Design review of a minibinder for a STAS/SEC14 domain-containing protein

A glutamate on one of the target's helices stood out at this site, with an arginine from each of the starting binder's two helices paired against it. The target was a STAS/SEC14 domain-containing protein from Cyanophyceae, possibly one domain of it, and the binder had 67 residues. All structures and binding outcomes here came from computational prediction, and none was measured.

Target sequence: MSTVKVEVQLSSEELLKAVEQLSHADLEKFVSQVISLQAQRKASRLPADEAELLIKINQGIPSDIQTIYDKLITKRQAETLTTEEHRELLGLTEQMEKLQAQRIEYLAELARLRGISLTVLMENLGIQTQIYV

Starting binder: MKEAIRKLVYISYNSYRRFVNRVRPPFKEESDDDDDDVEEELDDVLIRLRFLFYRVLIILIELLLNA

In silico complex, binder last:
């Protein structure tokens, strides 16, 4: 007894329809995985140092941290923040600021390696010159 | 040049955080009579300071890269 493998081709439209059936959480994870795959494909065409920097630049803020921060900011604006929640918000704010400063460091190093200005690099990557938490 | 960039970011960020911590200490004592209008104004100022910090840092790095 033998098995036969059958290749199934999916059009982009058929794939999109399947993706549309995902829960919101699963869709967000899928999109993140596709973005990571695209970055890895582009990074493989680069010197190793530039590929590593580009990966770090594109990682962003962990989504669980961003979600907690957004909730606390909403409570701050509604003036329902407890003392403990205020302390947590300050800590998350500092953590997010540090991550943004590190991202700027990586952008600067990539600009140096490519021999272009930091502003030009950020425009090329679609990153706004106004970076905030 | 890599080390110079890293040092510039490190020094600039630490100076910024020292100022922010002086204005808003990380360990706030609970007070029932805190003024919400003052806290809201402080939040606005610190957010503007954050934007200024990032823009100044980018400018300093551009100067370093062009040196």
């Amino acid at each position: 007894m033998s098995t036969v493998k059958v290749e199934v081709q999916l059009s982009s439209e058929e794939l999109l329809k399947a993706v549309e059936q995902l829960s919101h959480a699963d869709l967000e994870k899928f999109v993140s995985q596709v973005i990571s795959l695209q970055a890895q494909r582009k990074a493989s065409r680069l010197p190793a140092d530039e590929a590593e920097l580009l990966i770090k630049i594109n990682q962003g803020i962990p989504s669980d941290i961003q979600t907690i921060y957004d909730k606390l900011i909403t409570k701050r604006q509604a003036e329902t923040l407890t003392t403990e929640e205020h302390r947590e918000l300050l800590g998350l704010t500092e953590q997010m600021e540090k991550l943004q400063a590190q991202r700027i460091e990586y952008l600067a190093e990539l600009a140096r390696l490519r021999g272009i200005s930091l502003t030009v690099l950020m425009e090329n990557l679609g990153i706004q010159t106004q970076i905030y938490v | 040049m890599k080390e110079a960039i890293r040092k510039l970011v490190y020094i600039s960020y630490n100076s910024y955080r020292r100022f922010v911590n002086r204005v808003r200490p990380p360990f706030k004592e609970e007070s029932d009579d805190d003024d919400d209008d003052v806290e809201e104004e402080l939040d606005d100022v610190l957010i503007r300071l954050r934007f200024l910090f990032y823009r100044v840092l980018i400018i300093l790095i551009e100067l370093l890269l062009n040196a």

That glutamate was the target's Glu97, and its binder partners were Arg17 and Arg50. The binder's first helix ran along the target from Glu94 to Arg112, while the second covered Ile104, Ala108, Leu118 and Met122. Below, residues numbered up to 67 belong to the binder and higher numbers to the target. Each candidate was built on and compared with the reference, the best design up to that point.

Following Tyr13Phe, Ser31Gly, Asp33Glu and Glu62Asp, the binder was predicted to bind more weakly. Phe13 still lay against the target's Glu97, Lys98 and Ala101 but, lacking a hydroxyl, lost the hydrogen bond to the Glu94 backbone. Asp62 kept its hydrogen bonds to Leu118 and Thr119 while losing touch with Ser117. Loop positions 31 and 33 made no lasting contact. The missing hydroxyl was a plausible cause, though it was not isolated.

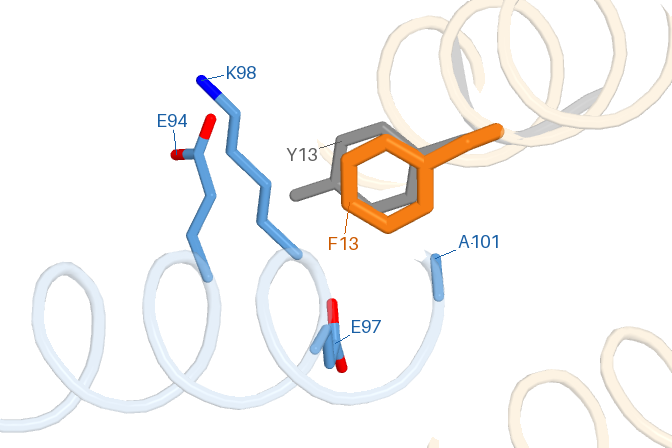
Tyr13Phe beside target Glu94, Glu97, Lys98 and Ala101, with the old side chain gray, the new one orange and target residues blue. The close-ups each come from a single predicted structure, whose polar contacts are dashed; the description keeps to bonds found in a majority of the models.

Introducing Asp33Glu and Glu39Gln left predicted binding intact, and the reference stayed. Position 33 remained free of the target, and Gln39 on the second helix only grazed Arg76, as the glutamate had. Removing so peripheral a charge apparently mattered little.

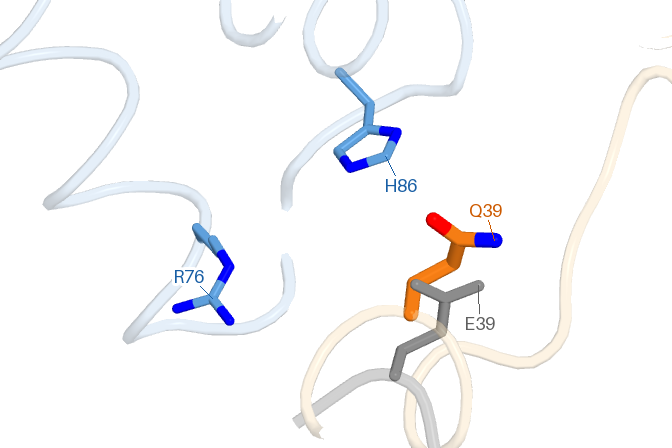
Glu39Gln with target Arg76 and His86.

Set against the reference, the candidate with Val9Ile, Phe27Gln, Glu39Asp and Leu65Phe was predicted to bind far more weakly. It had no reliable placement on the target, so its contacts were unknown. Val9 had fitted against Ala101 and Glu105, Leu65 against Arg112, and the loop's Phe27 against Arg87. Extra bulk at 9 or 65 may have crowded the helices, but no single replacement could be blamed.

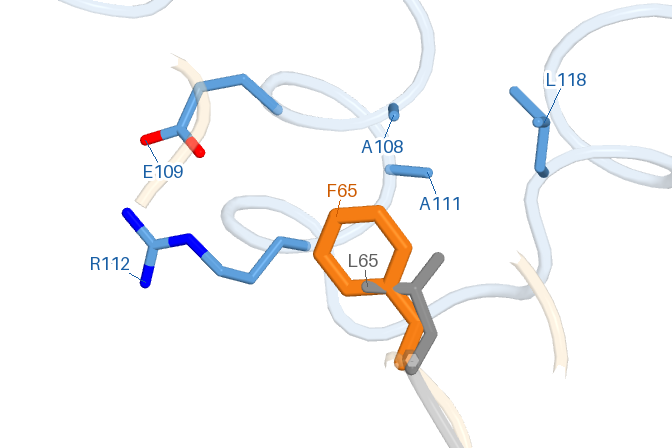
Leu65Phe laid onto the earlier design's pose, near target Ala108, Ala111, Arg112 and Leu118.

After Lys2Tyr, Arg17Met, Glu39Gln and Glu62Tyr, predicted binding was much weaker, and the binder's position became uncertain. Methionine could not reproduce the salt bridges from Arg17 to the target's Glu94 and Glu97. Tyrosine put a large ring where Glu62 had accepted backbone hydrogen bonds from Leu118 and Thr119, and another removed the positive charge of Lys2 beside Glu109. Any of these could have contributed.

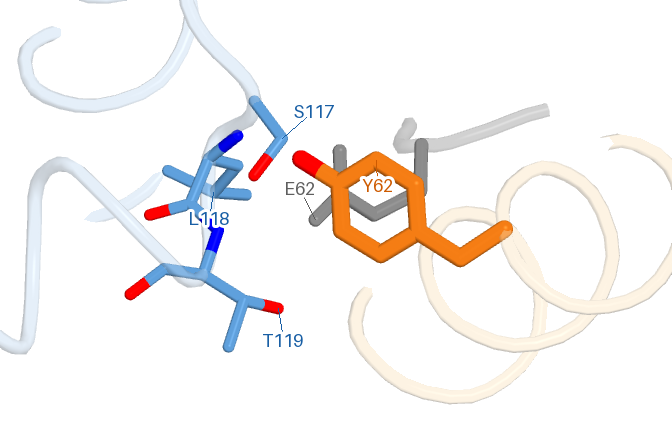
Glu62Tyr laid onto the earlier design's pose, beside target Ser117, Leu118 and Thr119.

Introducing Arg17Gln, Phe19Ile, Glu40Arg and Glu62Asn sharply lowered predicted binding and left no dependable model of the complex. Arg40 might have relieved the repulsion between Glu40 and the target's Glu79, and Phe19 had made no regular contact. Neutral amides at 17 and 62, however, removed charges from two polar anchors, which seemed the likelier problem.

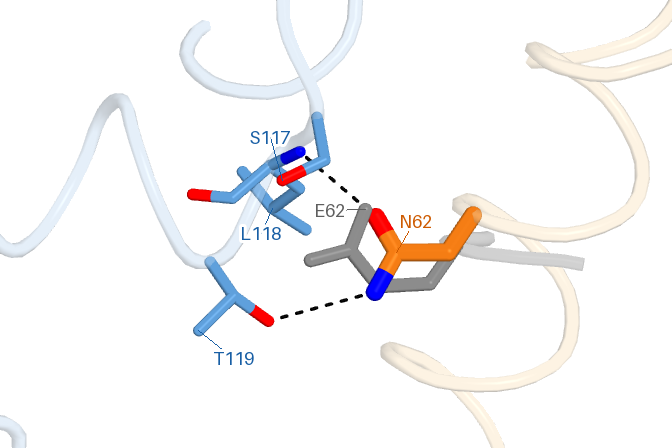
Glu62Asn beside target Ser117, Leu118 and Thr119.

Between the reference and the candidate with Asp33Glu, Glu39Gln, Ile47Tyr and Ile61Leu, the candidate was predicted to bind tighter. It became the reference, and all four replacements were carried forward. Leu61 touched the target's Ala108 and Leu118 just as isoleucine had, while the other three had no consistent contact. Elsewhere Ile5 reached Glu105, Ile58 reached Ile104 and Arg55 reached Ile131, and Asp36 no longer sat near the like-charged Glu79.

Since the replacements at 33 and 39 had been neutral together, Tyr47 or Leu61 probably supplied the gain. Leucine suits a helix better than isoleucine and may have improved the seating, but the direct contacts did not settle this.

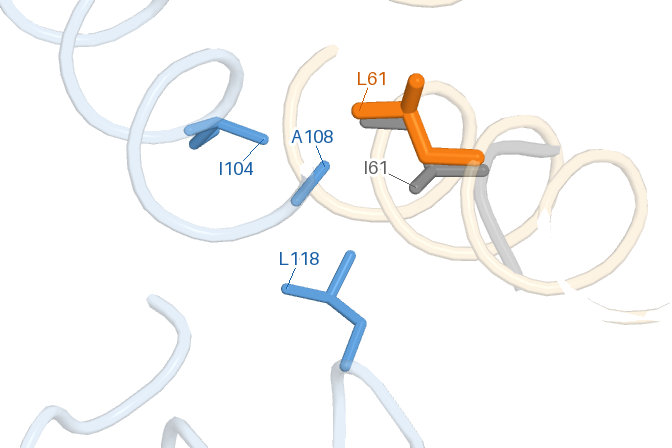
Ile61Leu among target Ile104, Ala108 and Leu118.

Following Arg17Gln and Glu62Asp, the binder was expected to bind far more weakly, and it could not be placed with confidence. Asp62 kept the negative charge on a shorter side chain and had formed the hydrogen bonds to Leu118 and Thr119 in the first candidate. Gln17 could form no salt bridge with Glu94 or Glu97, making it the stronger suspect.

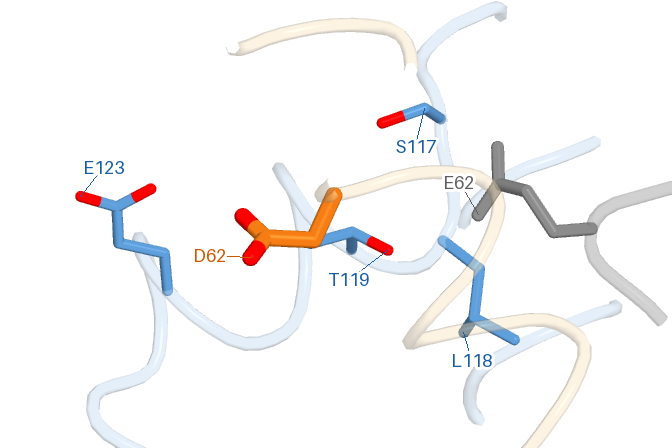
Glu62Asp laid onto the earlier design's pose, near target Ser117, Leu118, Thr119 and Glu123.

Introducing Val9Ala and Arg17Ala greatly reduced predicted binding, with no trustworthy binding geometry. Both shortened side chains on the first helix: Ala9 offered less surface to the target's Ala101 and Glu105, and Ala17 offered no charge to the glutamate pair. The result fitted a need for Arg17, although the smaller residue at 9 could also have hurt.

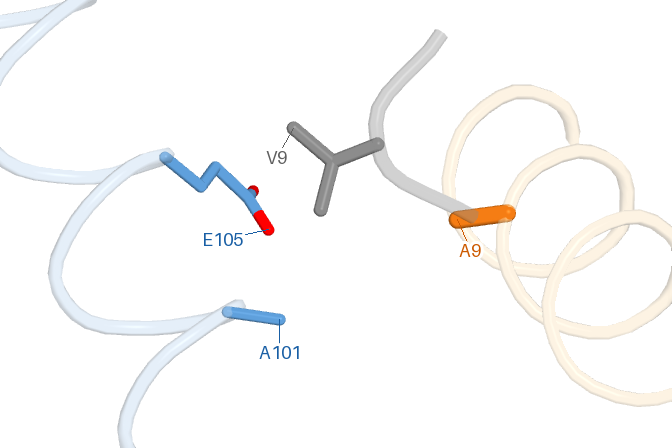
Val9Ala laid onto the earlier design's pose, facing target Ala101 and Glu105.

Compared with the reference, the Phe51Ile and Tyr54Phe candidate bound tighter in the prediction. It became the reference, keeping both replacements. Tyr54 had rested on the target's Gln100 and Ile104, and Phe54 added Glu97, Ala101 and Ile131 to these. Position 51 traded Gln130 for the hydrophobic Ile131. Losing the hydroxyl may have let the ring settle deeper, with the smaller Ile51 making room, but the two effects were not separated.

Elsewhere, the hydrogen bond from Tyr13 moved from the Glu94 backbone to Glu97, and Gln39 met His86. In this model Tyr47 also lay along the target's tail, at Ile131, Tyr132 and Val133.

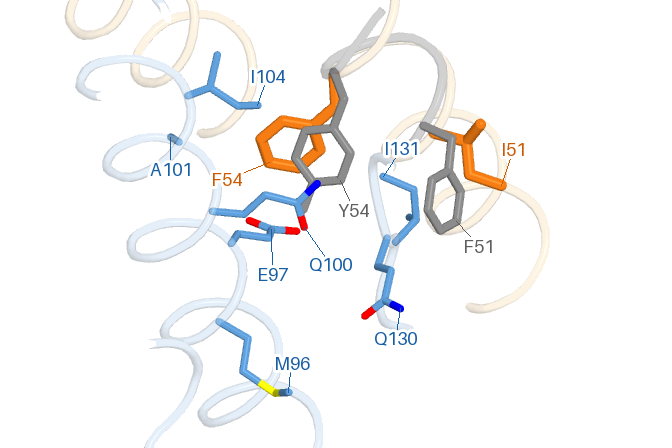
Tyr54Phe and Phe51Ile with target Glu97, Gln100, Ala101, Ile104, Gln130 and Ile131.

With Lys2Arg and Phe54Tyr, the binder was predicted to bind much more weakly and lacked a credible placement. Arg2 preserved the charge beside the target's Glu109, while Tyr54 returned a hydroxyl to the snug site around Ala101, Ile104 and Ile131. Earlier references had accommodated Tyr54 alongside Phe51, so either it fitted poorly with Ile51 or Arg2 was less harmless than it looked.

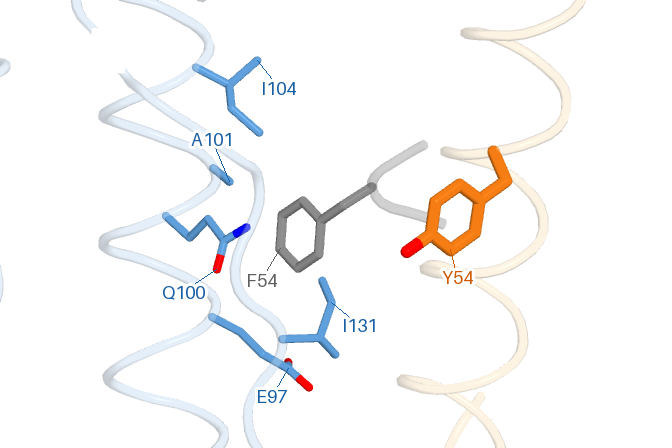
Phe54Tyr laid onto the earlier design's pose, among target Glu97, Gln100, Ala101, Ile104 and Ile131.

Introducing Ile5Glu, Leu57Tyr, Leu61Met and Leu65Arg cut predicted binding severely, and no convincing complex emerged. The original side chains had formed a hydrophobic cover over the target's Ile104, Ala108, Leu118 and the stem of Arg112. Glu5 would have brought negative charge near Glu105, and Arg65 positive charge near Arg112, while positions 57 and 61 changed shape. Together they probably disrupted that cover.

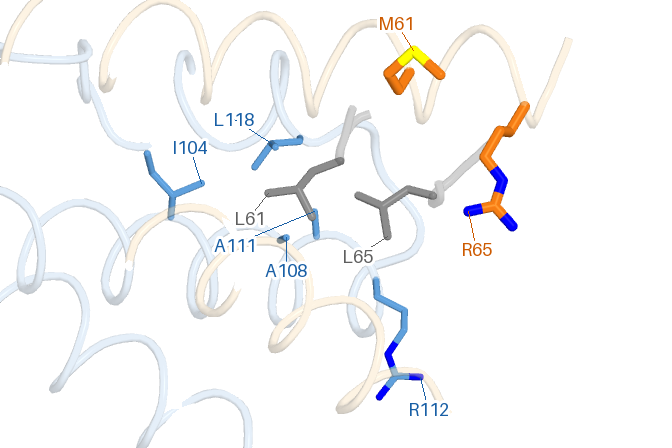
Leu61Met and Leu65Arg laid onto the earlier design's pose, near target Ile104, Ala108, Arg112 and Leu118.

Against the reference, the Tyr13Phe and Val20Arg candidate was the weaker predicted binder. Phe13 kept its ring contacts but lost the hydrogen bond to the target's Glu97. Arg20 formed salt bridges with Glu94 and Glu97 where valine had made no steady contact, yet Arg17 lost its bridge to Glu97, suggesting competition. Gln39 also parted from His86, and Asp43 lost its hydrogen bond there. Both candidates with Phe13 had fared worse, which pointed to the hydroxyl without proving it.

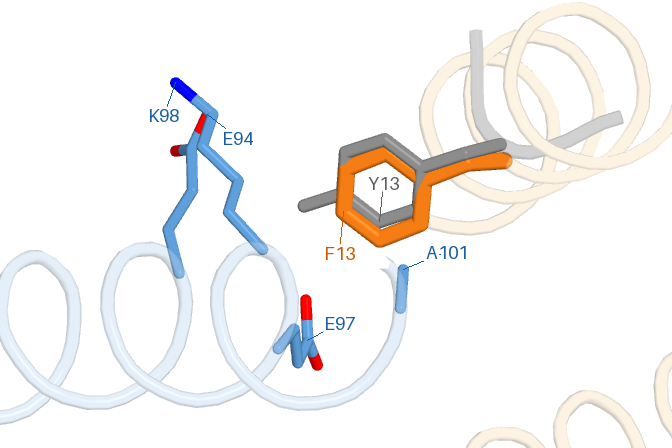
Tyr13Phe beside target Glu94, Glu97, Lys98 and Ala101.

Following Met1Ile, Lys2Arg, Val9Met and Tyr47Leu, modelled binding was far weaker, and the binder's location was unresolved. Met1 had touched the target's Arg112. Methionine at 9 was long for the space over Ala101, and Leu47 lacked the broad ring that had spanned Ile131, Tyr132 and Val133. Arg2 had now appeared in two large losses, though never alone.

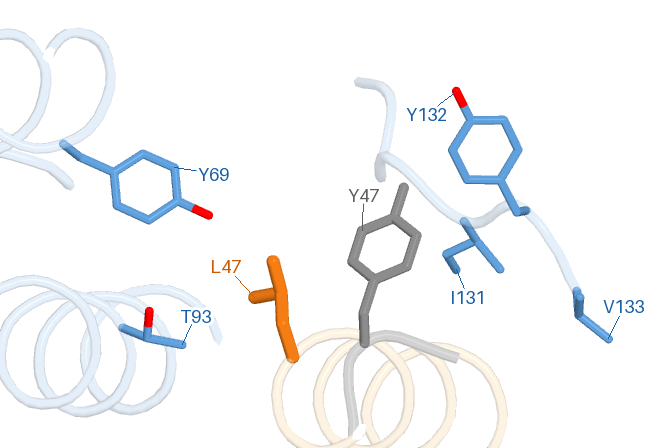
Tyr47Leu with target Tyr69, Thr93, Ile131, Tyr132 and Val133.

Introducing Val9Tyr, Arg50Leu, Glu62Met and Leu65Asp lowered predicted binding greatly, leaving no reliable arrangement to inspect. Leu50 could supply neither the salt bridge to the target's Glu97 nor the hydrogen bond to the Tyr132 backbone. Met62 had no carboxylate for Leu118 and Thr119, Asp65 put a charge against Ala108, and Tyr9 added considerable bulk. Each was a plausible contributor.

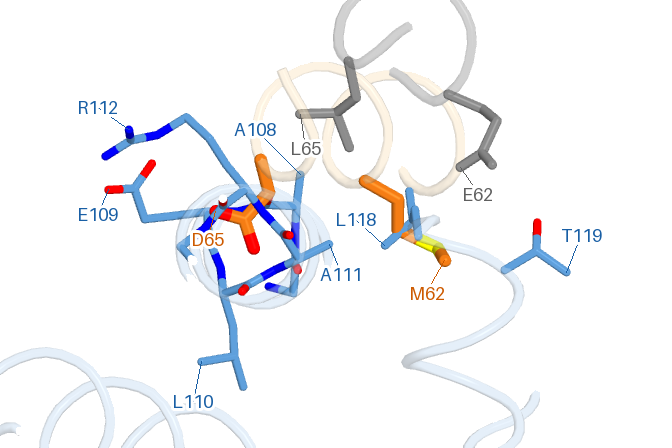
Glu62Met and Leu65Asp laid onto the earlier design's pose, near target Ala108, Arg112, Leu118 and Thr119.

The Lys28Arg and Ala67Gln candidate and the reference were predicted to bind about equally, so the reference stayed. These positions, in the connecting loop and at the chain's end, had no sustained target contact before or after, which likely explained their tolerance.

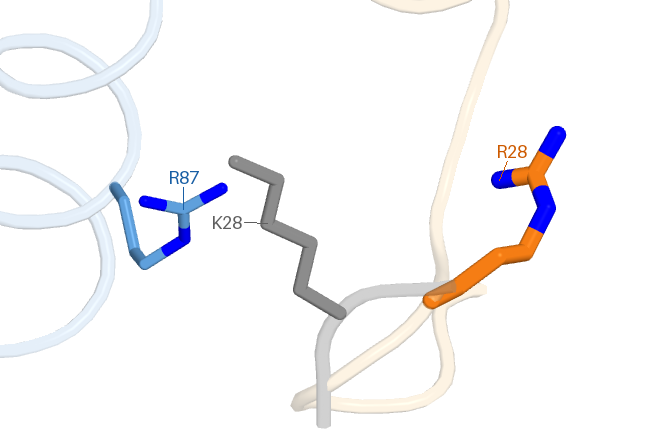
Lys28Arg with target Arg87.

After Asn14Arg, Val23Ile, Glu29Ala and Leu60Gln, the binder was expected to bind about as strongly as before, and none was kept. All four stayed clear of the target. Tyr13 regained its hydrogen bond to the Glu94 backbone and lost contact with Ala101, with no evident net effect.

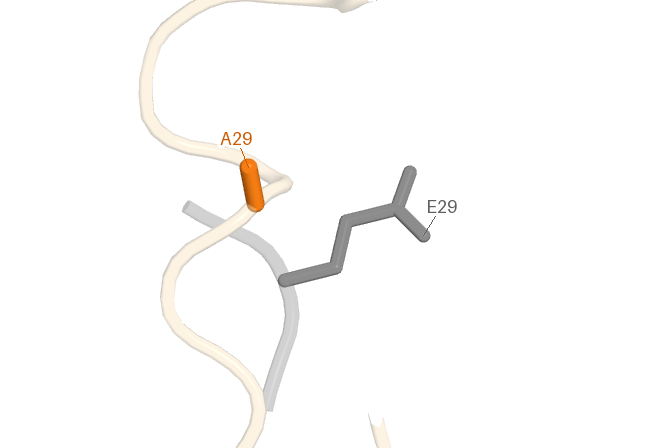
Glu29Ala, with the old binder laid onto the new pose and no target residue close enough to draw.

Introducing Leu42Ile and Val45Lys left computed binding essentially intact, and the reference was unchanged. Neither position on the second helix engaged the target, so even a new charge appeared to cost nothing.

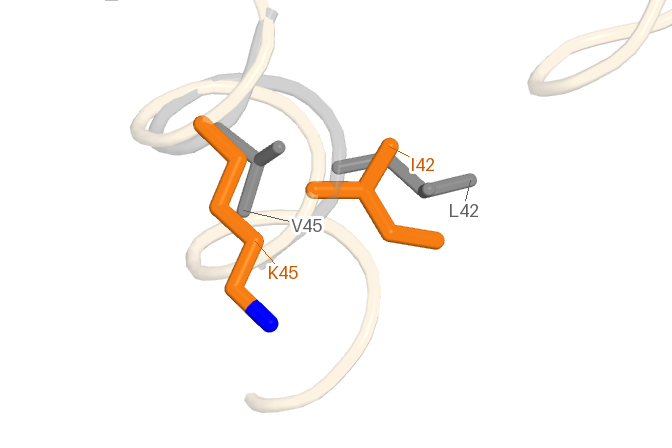
Leu42Ile and Val45Lys, with no target residue near enough to draw.

Measured against the reference only in prediction, the Asp34Glu and Glu62Asp candidate bound about the same, and it was not adopted. Position 34 stayed off the interface. Asp62 retained contact with the target's Ser117 and Leu118, kept the backbone hydrogen bonds, and added one to the Thr119 side chain. Either acid thus seemed to serve, which shifted suspicion for the earlier losses involving Asp62 toward Tyr13Phe and Arg17Gln.

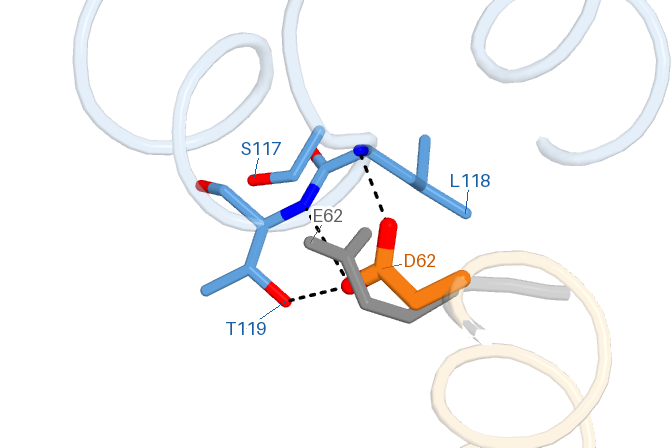
Glu62Asp beside target Ser117, Leu118 and Thr119.

The best design overall was the ninth candidate, which carried Asp33Glu, Glu39Gln, Ile47Tyr, Phe51Ile, Tyr54Phe and Ile61Leu. It was predicted to bind better than the start, with a confidently modelled interface.

Final binder: MKEAIRKLVYISYNSYRRFVNRVRPPFKEESDEDDDDVQEELDDVLYRLRILFFRVLIILLELLLNA

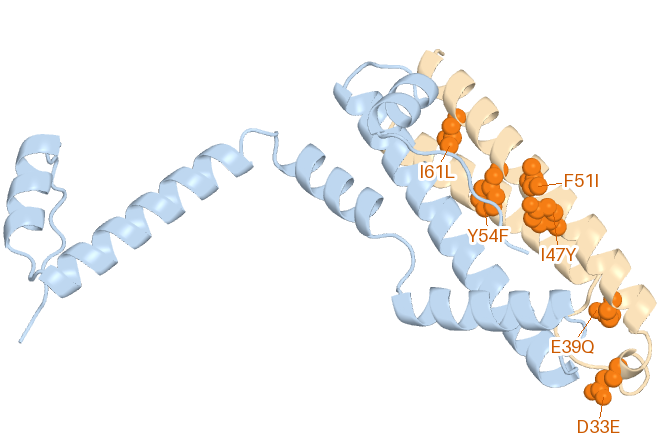
The whole final complex, with the target pale blue, the binder pale orange and side chains that differ from the start as orange spheres.

The predictions favored a hydrophobic center held by polar anchors. The target's Glu94 and Glu97 were best served by binder Arg17 and Arg50, with hydrogen bonds from Tyr13 and Tyr16. The target's Leu118 and Thr119 backbone suited a carboxylate at 62, either glutamate or aspartate, and Asp43 paired with Arg76 and His86. Between these anchors, Phe54 with Ile51 fitted the surface around Ala101, Ile104 and Ile131, and Tyr47 covered the tail. Aliphatic side chains at 5, 57, 58, 61 and 65 covered Ile104, Ala108, Leu118, Met122 and the stem of Arg112, with a compact valine at 9.

The predictions disfavored candidates that neutralized 17, 50 or 62, removed the Tyr13 hydroxyl, altered Val9, put arginine at 2, or placed charges in the hydrophobic cover. These replacements always came in groups, so their individual costs remained inferences. Binder positions away from the target, such as 14, 28, 29, 34, 42, 45 and 60, accepted replacements with no predicted gain or loss.